# Shaping an antibody Fv against a Chloroflexota DUF2846 protein

Target, a DUF2846 domain-containing protein from a Chloroflexota bacterium: MAEATLRLSRVGSLLNIGGLSEKAWNITIDGRLVGSIAKKETVEVAVTPGQHALRLGRGRHISPLCTFDAADAELVSYACHAPRFWPFWVAAMIKPDLWITLERS

Starting Fv: VH: QVQLVESGGGVVQPGRSLRLSCAASGFTISDYNMHWVRQAPGKGLEWVAIIDVAFDQKYYADSVKGRFTISRDNSKNTLHLQMNSLRAEDTAIYYCARGGSPDKKKFRLKADDVWGQGTTVTVSS VL: QSVLTQPPSVSEAPRQRVTISCSGSSSKNGNFNVNWYQQFPGKAPKLLIYYNNNRSSGVSDRFSGSKSGTSASLAISGLQSEDEAYYYCAAFDVSLMIDVFGGGTKLTVL

Co-folded model of the target and the binder:
Amino acid sequence: MAEATLRLSRVGSLLNIGGLSEKAWNITIDGRLVGSIAKKETVEVAVTPGQHALRLGRGRHISPLCTFDAADAELVSYACHAPRFWPFWVAAMIKPDLWITLERS
Amino acid sequence: QVQLVESGGGVVQPGRSLRLSCAASGFTISDYNMHWVRQAPGKGLEWVAIIDVAFDQKYYADSVKGRFTISRDNSKNTLHLQMNSLRAEDTAIYYCARGGSPDKKKFRLKADDVWGQGTTVTVSS
Amino acid sequence: QSVLTQPPSVSEAPRQRVTISCSGSSSKNGNFNVNWYQQFPGKAPKLLIYYNNNRSSGVSDRFSGSKSGTSASLAISGLQSEDEAYYYCAAFDVSLMIDVFGGGTKLTVL
Repeated sequence: MAEATLRLSRVGSLLNIGGLSEKAWNITIDGRLVGSIAKKETVEVAVTPGQHALRLGRGRHISPLCTFDAADAELVSYACHAPRFWPFWVAAMIKPDLWITLERS
Repeated sequence: QVQLVESGGGVVQPGRSLRLSCAASGFTISDYNMHWVRQAPGKGLEWVAIIDVAFDQKYYADSVKGRFTISRDNSKNTLHLQMNSLRAEDTAIYYCARGGSPDKKKFRLKADDVWGQGTTVTVSS
Repeated sequence: QSVLTQPPSVSEAPRQRVTISCSGSSSKNGNFNVNWYQQFPGKAPKLLIYYNNNRSSGVSDRFSGSKSGTSASLAISGLQSEDEAYYYCAAFDVSLMIDVFGGGTKLTVL
């Protein structure tokens, strides 16, 4: 069996609303906690080949749910960060899954 | 040794309440997703509720939303299910379950889910 | 809401091979990755297969899982009388944020 790899890179942010930027964020795959990612950390998460759902969060501060399909031994990369621009963190107070951005890279 | 022991089941009339408990040993309950799963007599398994440590949130099956509340007591290492406004269709064996352990070095889920032996709730008039 | 469909029962002679199917769909944002559980009467379920085709520790290599699209299968080779049990598939339902179970399949060893 050739496991696939999810690479997550967390980019730092100077905005620290509610202390979110200083906290480690939990990593969930298919609704299950598999680890965490600290400020400016890059982590690699082993996943089985196939379809997965990715979400990051700390308490009520969460990312959108991102789905991806990983082939055998494929490296799938995402970048994550808190809001960097004041209109986005204002929007995140209204819609909680805007607190953490996930972008495929 | 990792173990889950459920208690608090019994026979109650419709409309009444029960509170189930699940005592955990061998691990710290606040580090894991914790679940309640039920099985009606002669029927299959149904996931009822989860407390999700990743998001510090609780999720429920539609059949129990608004009536059941999952909670935990970290000081006693105990999971609870408060069941209000009980109905006949809530009659089941209720299992407490722990999600798999994260393998932090490999950032993956281990296949080490843990289940209790269940506690029986009977709702009859 | 996701629905996982399993045959209510399957049967086969000892030492033969049987497959148990699990068909379903995910929500619009969900995925179809299947766990398989074994349950003997009066006992709690036991995880056999996770993420479609990975055996849990201590599970015999007679058990295997596979997936194609939104259909998954549990295969049991070299059937033994002690394999007689209920088998459930389960998949994550993104809309509920919990797993859902199939209806279960009773395996009878003839």

The site spans target strands and loops, including D30 to V34, T48 to H52 and R55 to I62. Binder residues carry H: (heavy chain) or L: (light chain), target residues have no prefix, and each chain is numbered sequentially. Every structure and binding effect here is computed, not measured.

## 1. L:N33S

Q: In CDR-L1, L:N33 hydrogen-bonds to the Q51 backbone. What does serine do?

A: It is predicted to boost binding, and this variant becomes the current lead. Serine bonds to T48, L:N31 pairs backbones with Q51, and L:F32 meets D30 and Q51, although L:Y51 loses its D30 bond. The smaller side chain may let the loop settle closer.

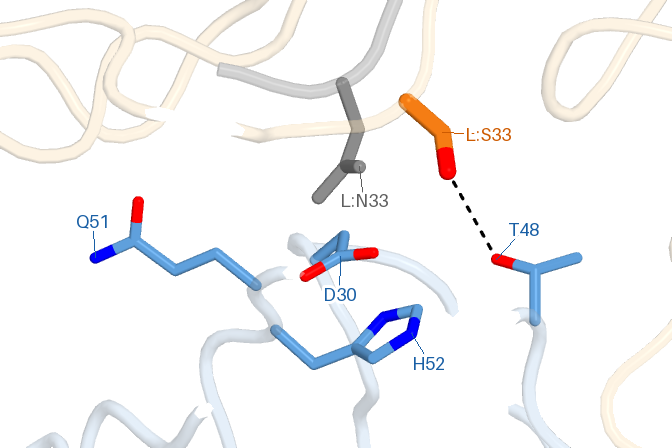
L:N33S near D30, T48, Q51 and H52, with the old side chain gray, the new orange and the target blue. Dashes in these pictures mark polar contacts in a single prediction; only those that persist from model to model count as bonds in the text.

## 2. H:D103Y

Q: H:D103 in CDR-H3 only grazes V34. How does tyrosine fare?

A: The predicted loss is large, and aspartate stays. The variant cannot be placed reliably, so contacts offer no explanation.

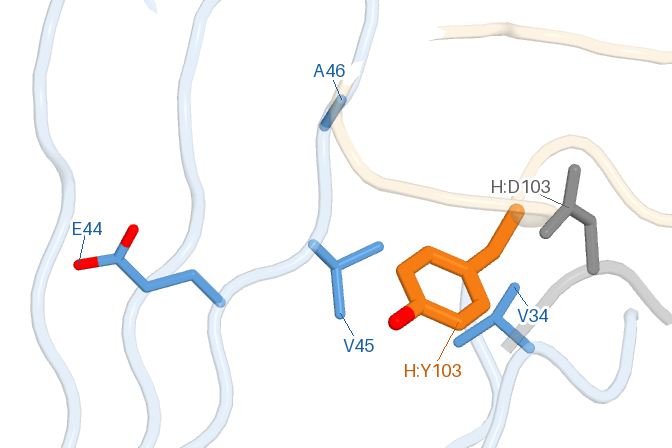
H:D103Y with V34, E44, V45 and A46.

## 3. H:A111M + L:N31S

Q: H:A111 in CDR-H3 has no consistent target partner, while L:N31 pairs backbones with Q51. What if both change?

A: Predicted binding holds level, and neither is kept. Methionine reaches R32, while serine touches Q51 without the backbone bond. The effects may be small or may cancel.

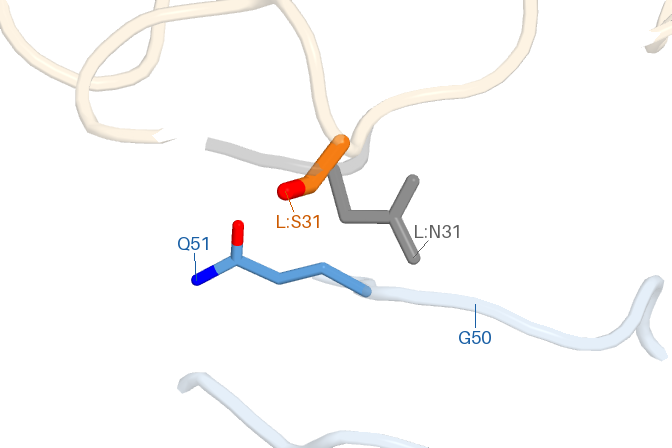
L:N31S beside G50 and Q51.

## 4. H:D52E + H:F107M

Q: H:D52 in CDR-H2 lacks a lasting contact, and H:F107 in CDR-H3 rests on V45. What follows from a longer acid and a flexible hydrophobe?

A: The pair comes out ahead in the prediction and joins the current lead. Glutamate brushes T28 and G31, and methionine brushes E44 and A46. Such faint contacts do not explain the gain, and neither change can claim it alone.

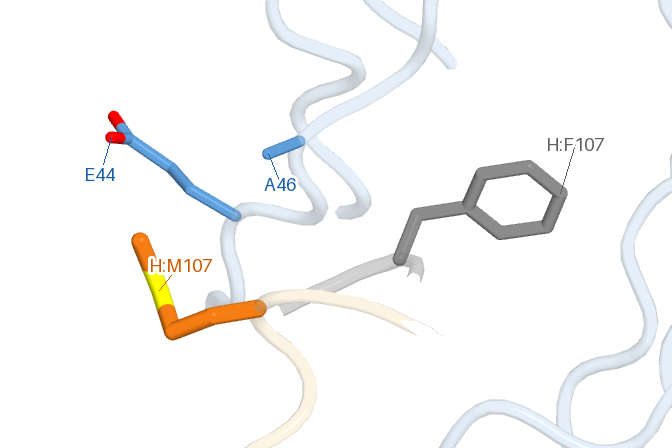
H:F107M near E44 and A46, with the old binder overlaid on the new pose.

## 5. L:S33N + L:L96R

Q: L:S33 bonds to T48, and L:L96 in CDR-L3 has no regular partner. What do asparagine and arginine bring?

A: This variant is predicted to bind far more weakly and is dropped. Asparagine still bonds to T48, but L:N31 loses its Q51 backbone bond and L:F32 leaves D30. That fits a preference for serine, though the arginine, which finds no partner, may contribute.

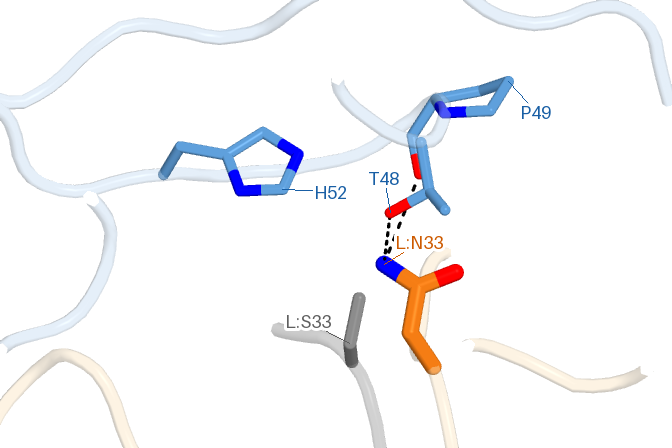
L:S33N with T48, P49 and H52.

## 6. H:Q57E

Q: H:Q57 in CDR-H2 does not consistently reach the target. Does a negative charge matter here?

A: It is predicted to diminish binding, so glutamine stays. Glutamate only skims R55, perhaps too loosely to repay placing another charge in an already acidic loop.

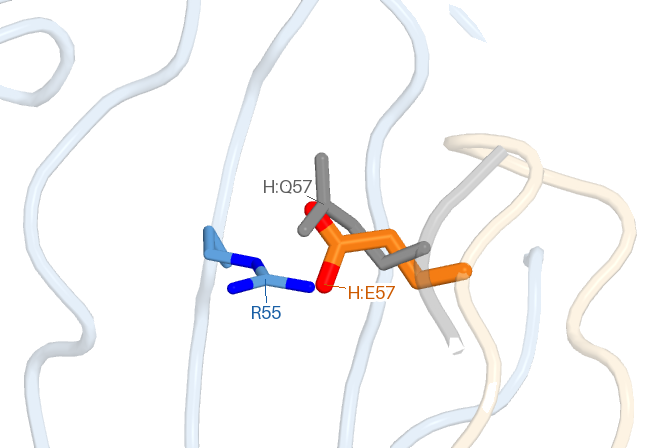
H:Q57E beside R55.

## 7. H:L109M + L:N31V

Q: H:L109 in CDR-H3 leans on R32, and L:N31 bonds to D69 and the Q51 backbone. How do methionine and valine compare?

A: The prediction hardly moves, and the current lead stands. Methionine keeps the R32 contact, while valine gives up those bonds. Rearrangement may compensate: L:F32 meets T67, and L:N52 replaces L:S33 in bonding to T48.

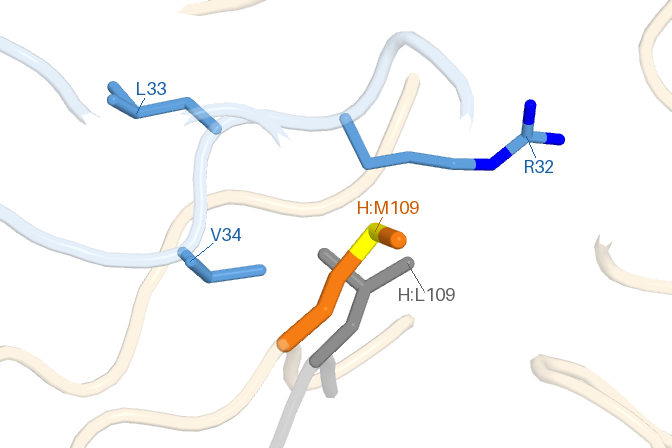
H:L109M with R32, L33 and V34.

## 8. H:F55Y

Q: H:F55 in CDR-H2 lies against N26, T28, R55, L56, G57 and I62. What does adding a hydroxyl do?

A: The result is a predicted loss, and phenylalanine remains. Tyrosine keeps most of the packing, leaves N26, and hydrogen-bonds to T28 and the R55 backbone. Those bonds may not repay stripping water from the hydroxyl.

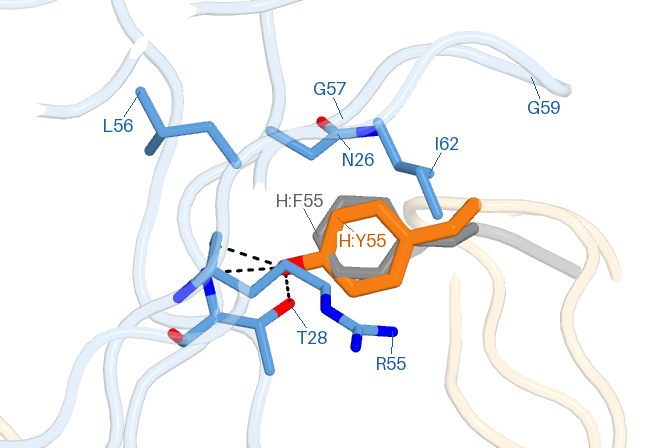
H:F55Y among N26, T28, R55, L56, G57 and I62.

## 9. H:R108K

Q: H:R108 in CDR-H3 forms a salt bridge with E3. What happens with lysine?

A: The two are about even by the score, and arginine stays. Lysine makes the same bridge, suggesting that either positive group serves.

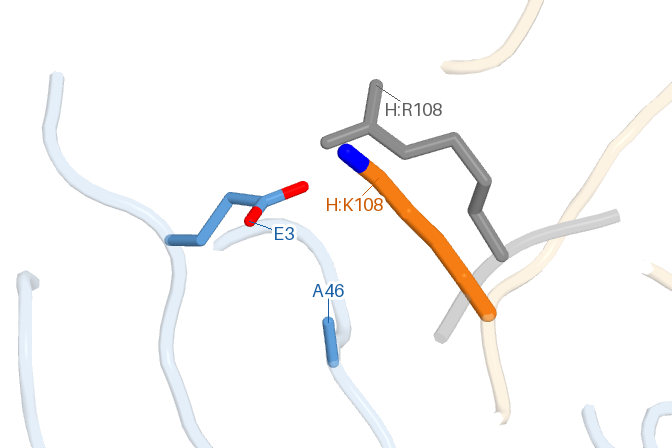
H:R108K with E3 and A46.

## 10. L:N31S + L:S33N

Q: L:N31 bonds to Q51 and D69, and L:S33 to T48. What if they trade side chains?

A: The swap comes out behind in the prediction and is set aside. Asparagine holds T48, but serine rests on G50 without the former bonds, and L:F32 leaves D30. Asparagine at L:33 may again unsettle the loop, though this pair cannot isolate it.

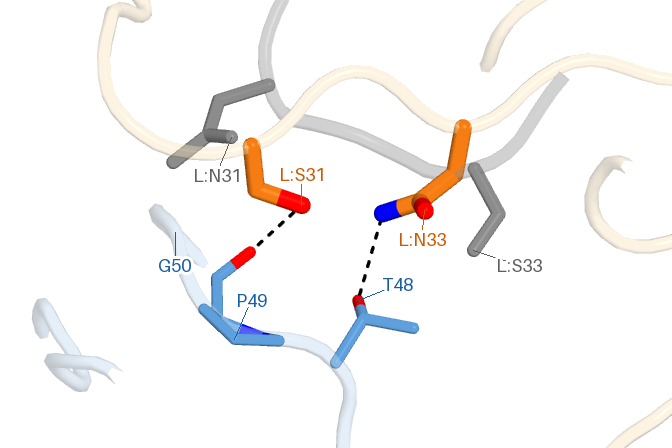
L:N31S + L:S33N near T48, P49 and G50, with the old binder overlaid on the new pose.

## 11. L:K28L

Q: L:K28 in CDR-L1 has only a glancing contact with Q51. How does leucine do?

A: It is far inferior by the score, so lysine is retained. Leucine finds no stable partner, and losing so faint a contact does not explain the size of the drop.

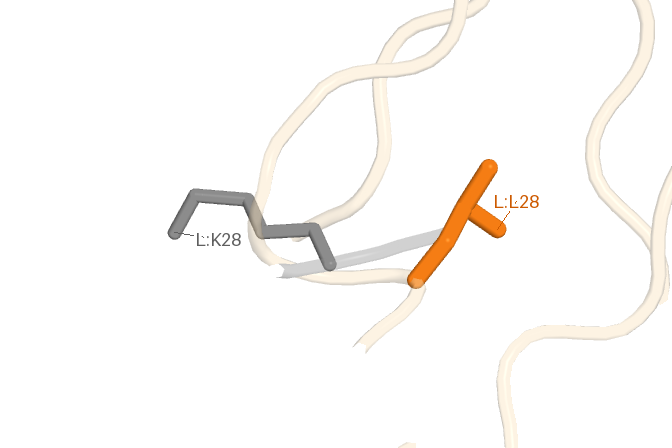
L:K28L, with the old binder overlaid on the new pose and no target residue near enough to draw.

## 12. L:Y51F

Q: L:Y51 in CDR-L2 sits against T48. What does removing its hydroxyl do?

A: Predicted binding is essentially unchanged, and tyrosine stays. Phenylalanine also covers T48, so the ring probably supplies this contact.

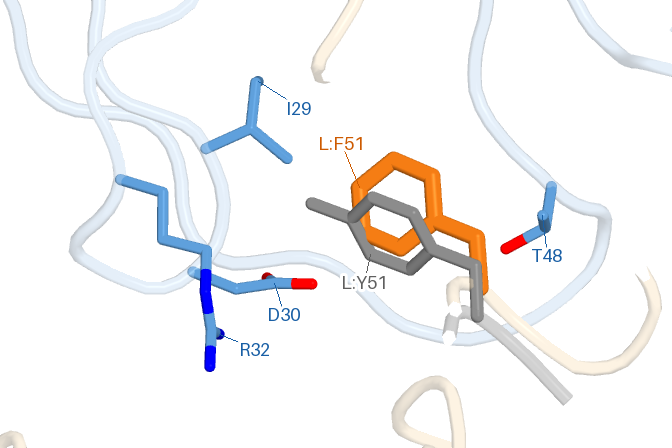
L:Y51F with I29, D30, R32 and T48.

## 13. L:N31K + L:Y51F

Q: L:N31 bonds to Q51 and D69, and L:Y51 covers T48. What if lysine accompanies the phenylalanine?

A: The variant is predicted to bind more weakly and is discarded. The ring stays on T48, while lysine touches Q51 without asparagine's bonds. Since L:Y51F alone is neutral, lysine or the combination is the likely cause.

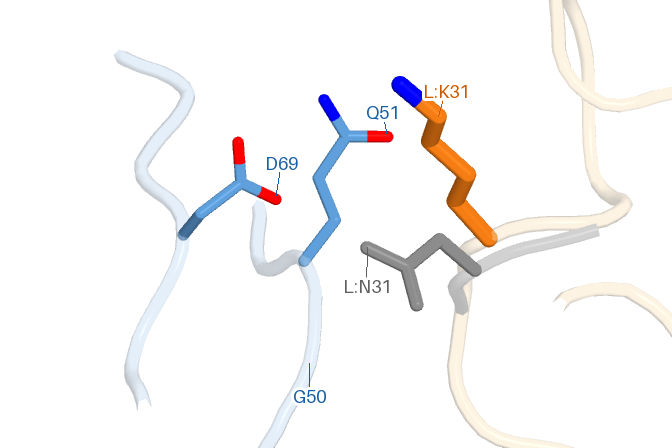
L:N31K with G50, Q51 and D69.

## 14. L:N31R

Q: With L:N31 bonded to Q51 and D69, what does arginine make of that spot?

A: There is no clear predicted difference, and asparagine remains. Arginine preserves the Q51 backbone bond and forms a salt bridge with D69, plausibly an even exchange.

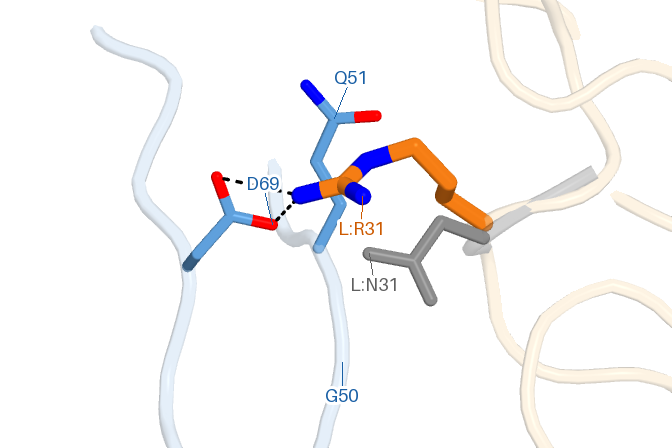
L:N31R with G50, Q51 and D69.

## 15. H:E52Q + L:F92V

Q: H:E52 brushes T28 and G31, while L:F92 in CDR-L3 covers D30 and G31. What comes of removing the charge and the ring?

A: A large predicted loss follows, and neither change is kept. Glutamine bonds to the G31 backbone, valine touches only D30, and the binder shifts, with L:F32 leaving D30 and H52. The L:F92 ring may brace the pose, but either change could be responsible.

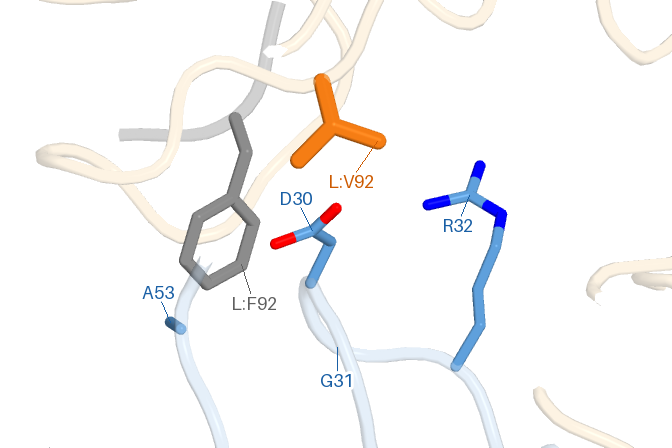
L:F92V with D30, G31, R32 and A53.

## 16. H:G99D

Q: H:G99 in CDR-H3 makes no persistent contact. What does aspartate do there?

A: This variant is predicted to bind more tightly and becomes the current lead. Aspartate lies against R32 and forms a salt bridge with it, although H:P102 leaves target L33. Charge pairing probably drives the gain, since acids from both chains now hold R32.

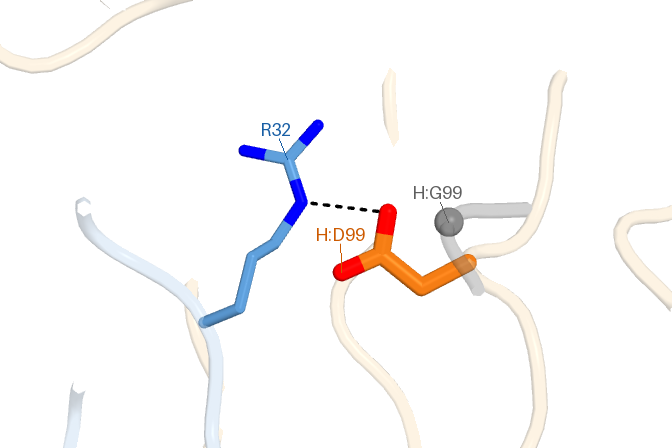
H:G99D beside R32.

## What this target wants

The best design carries L:N33S + H:D52E + H:F107M + H:G99D. It is predicted to bind far more tightly than the start, with a confidently modelled interface.

Final Fv: VH: QVQLVESGGGVVQPGRSLRLSCAASGFTISDYNMHWVRQAPGKGLEWVAIIEVAFDQKYYADSVKGRFTISRDNSKNTLHLQMNSLRAEDTAIYYCARDGSPDKKKMRLKADDVWGQGTTVTVSS VL: QSVLTQPPSVSEAPRQRVTISCSGSSSKNGNFSVNWYQQFPGKAPKLLIYYNNNRSSGVSDRFSGSKSGTSASLAISGLQSEDEAYYYCAAFDVSLMIDVFGGGTKLTVL

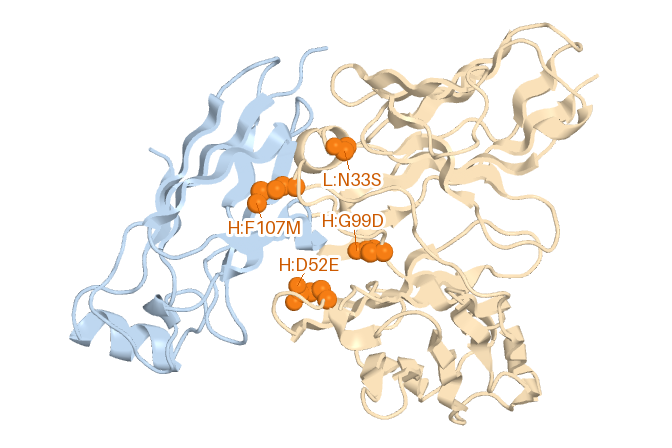
The final complex, with the target pale blue, the binder pale orange and the changed side chains as orange spheres.

The predictions favor surrounding R32 with acids at H:99 and L:99 and an aliphatic side chain at H:109, while a positive residue at H:108 meets E3. Phenylalanines supply much of the packing: H:F55 against T28, R55 to G57 and I62, L:F92 over D30 and G31, and L:F32 against D30, Q51 and H52. Small serine suits L:33, and either tested ring suits L:51. H:M107 lies on V34, G35, V43 and V45, though its predicted benefit is seen only alongside H:E52.

The predictions disfavor tyrosine at H:55 or H:103, glutamate at H:57, leucine at L:28 and asparagine at L:33. L:N31K, L:L96R, H:E52Q and L:F92V are suspect, but appear only in paired changes. Extra hydrogen bonds alone do not guarantee a predicted gain.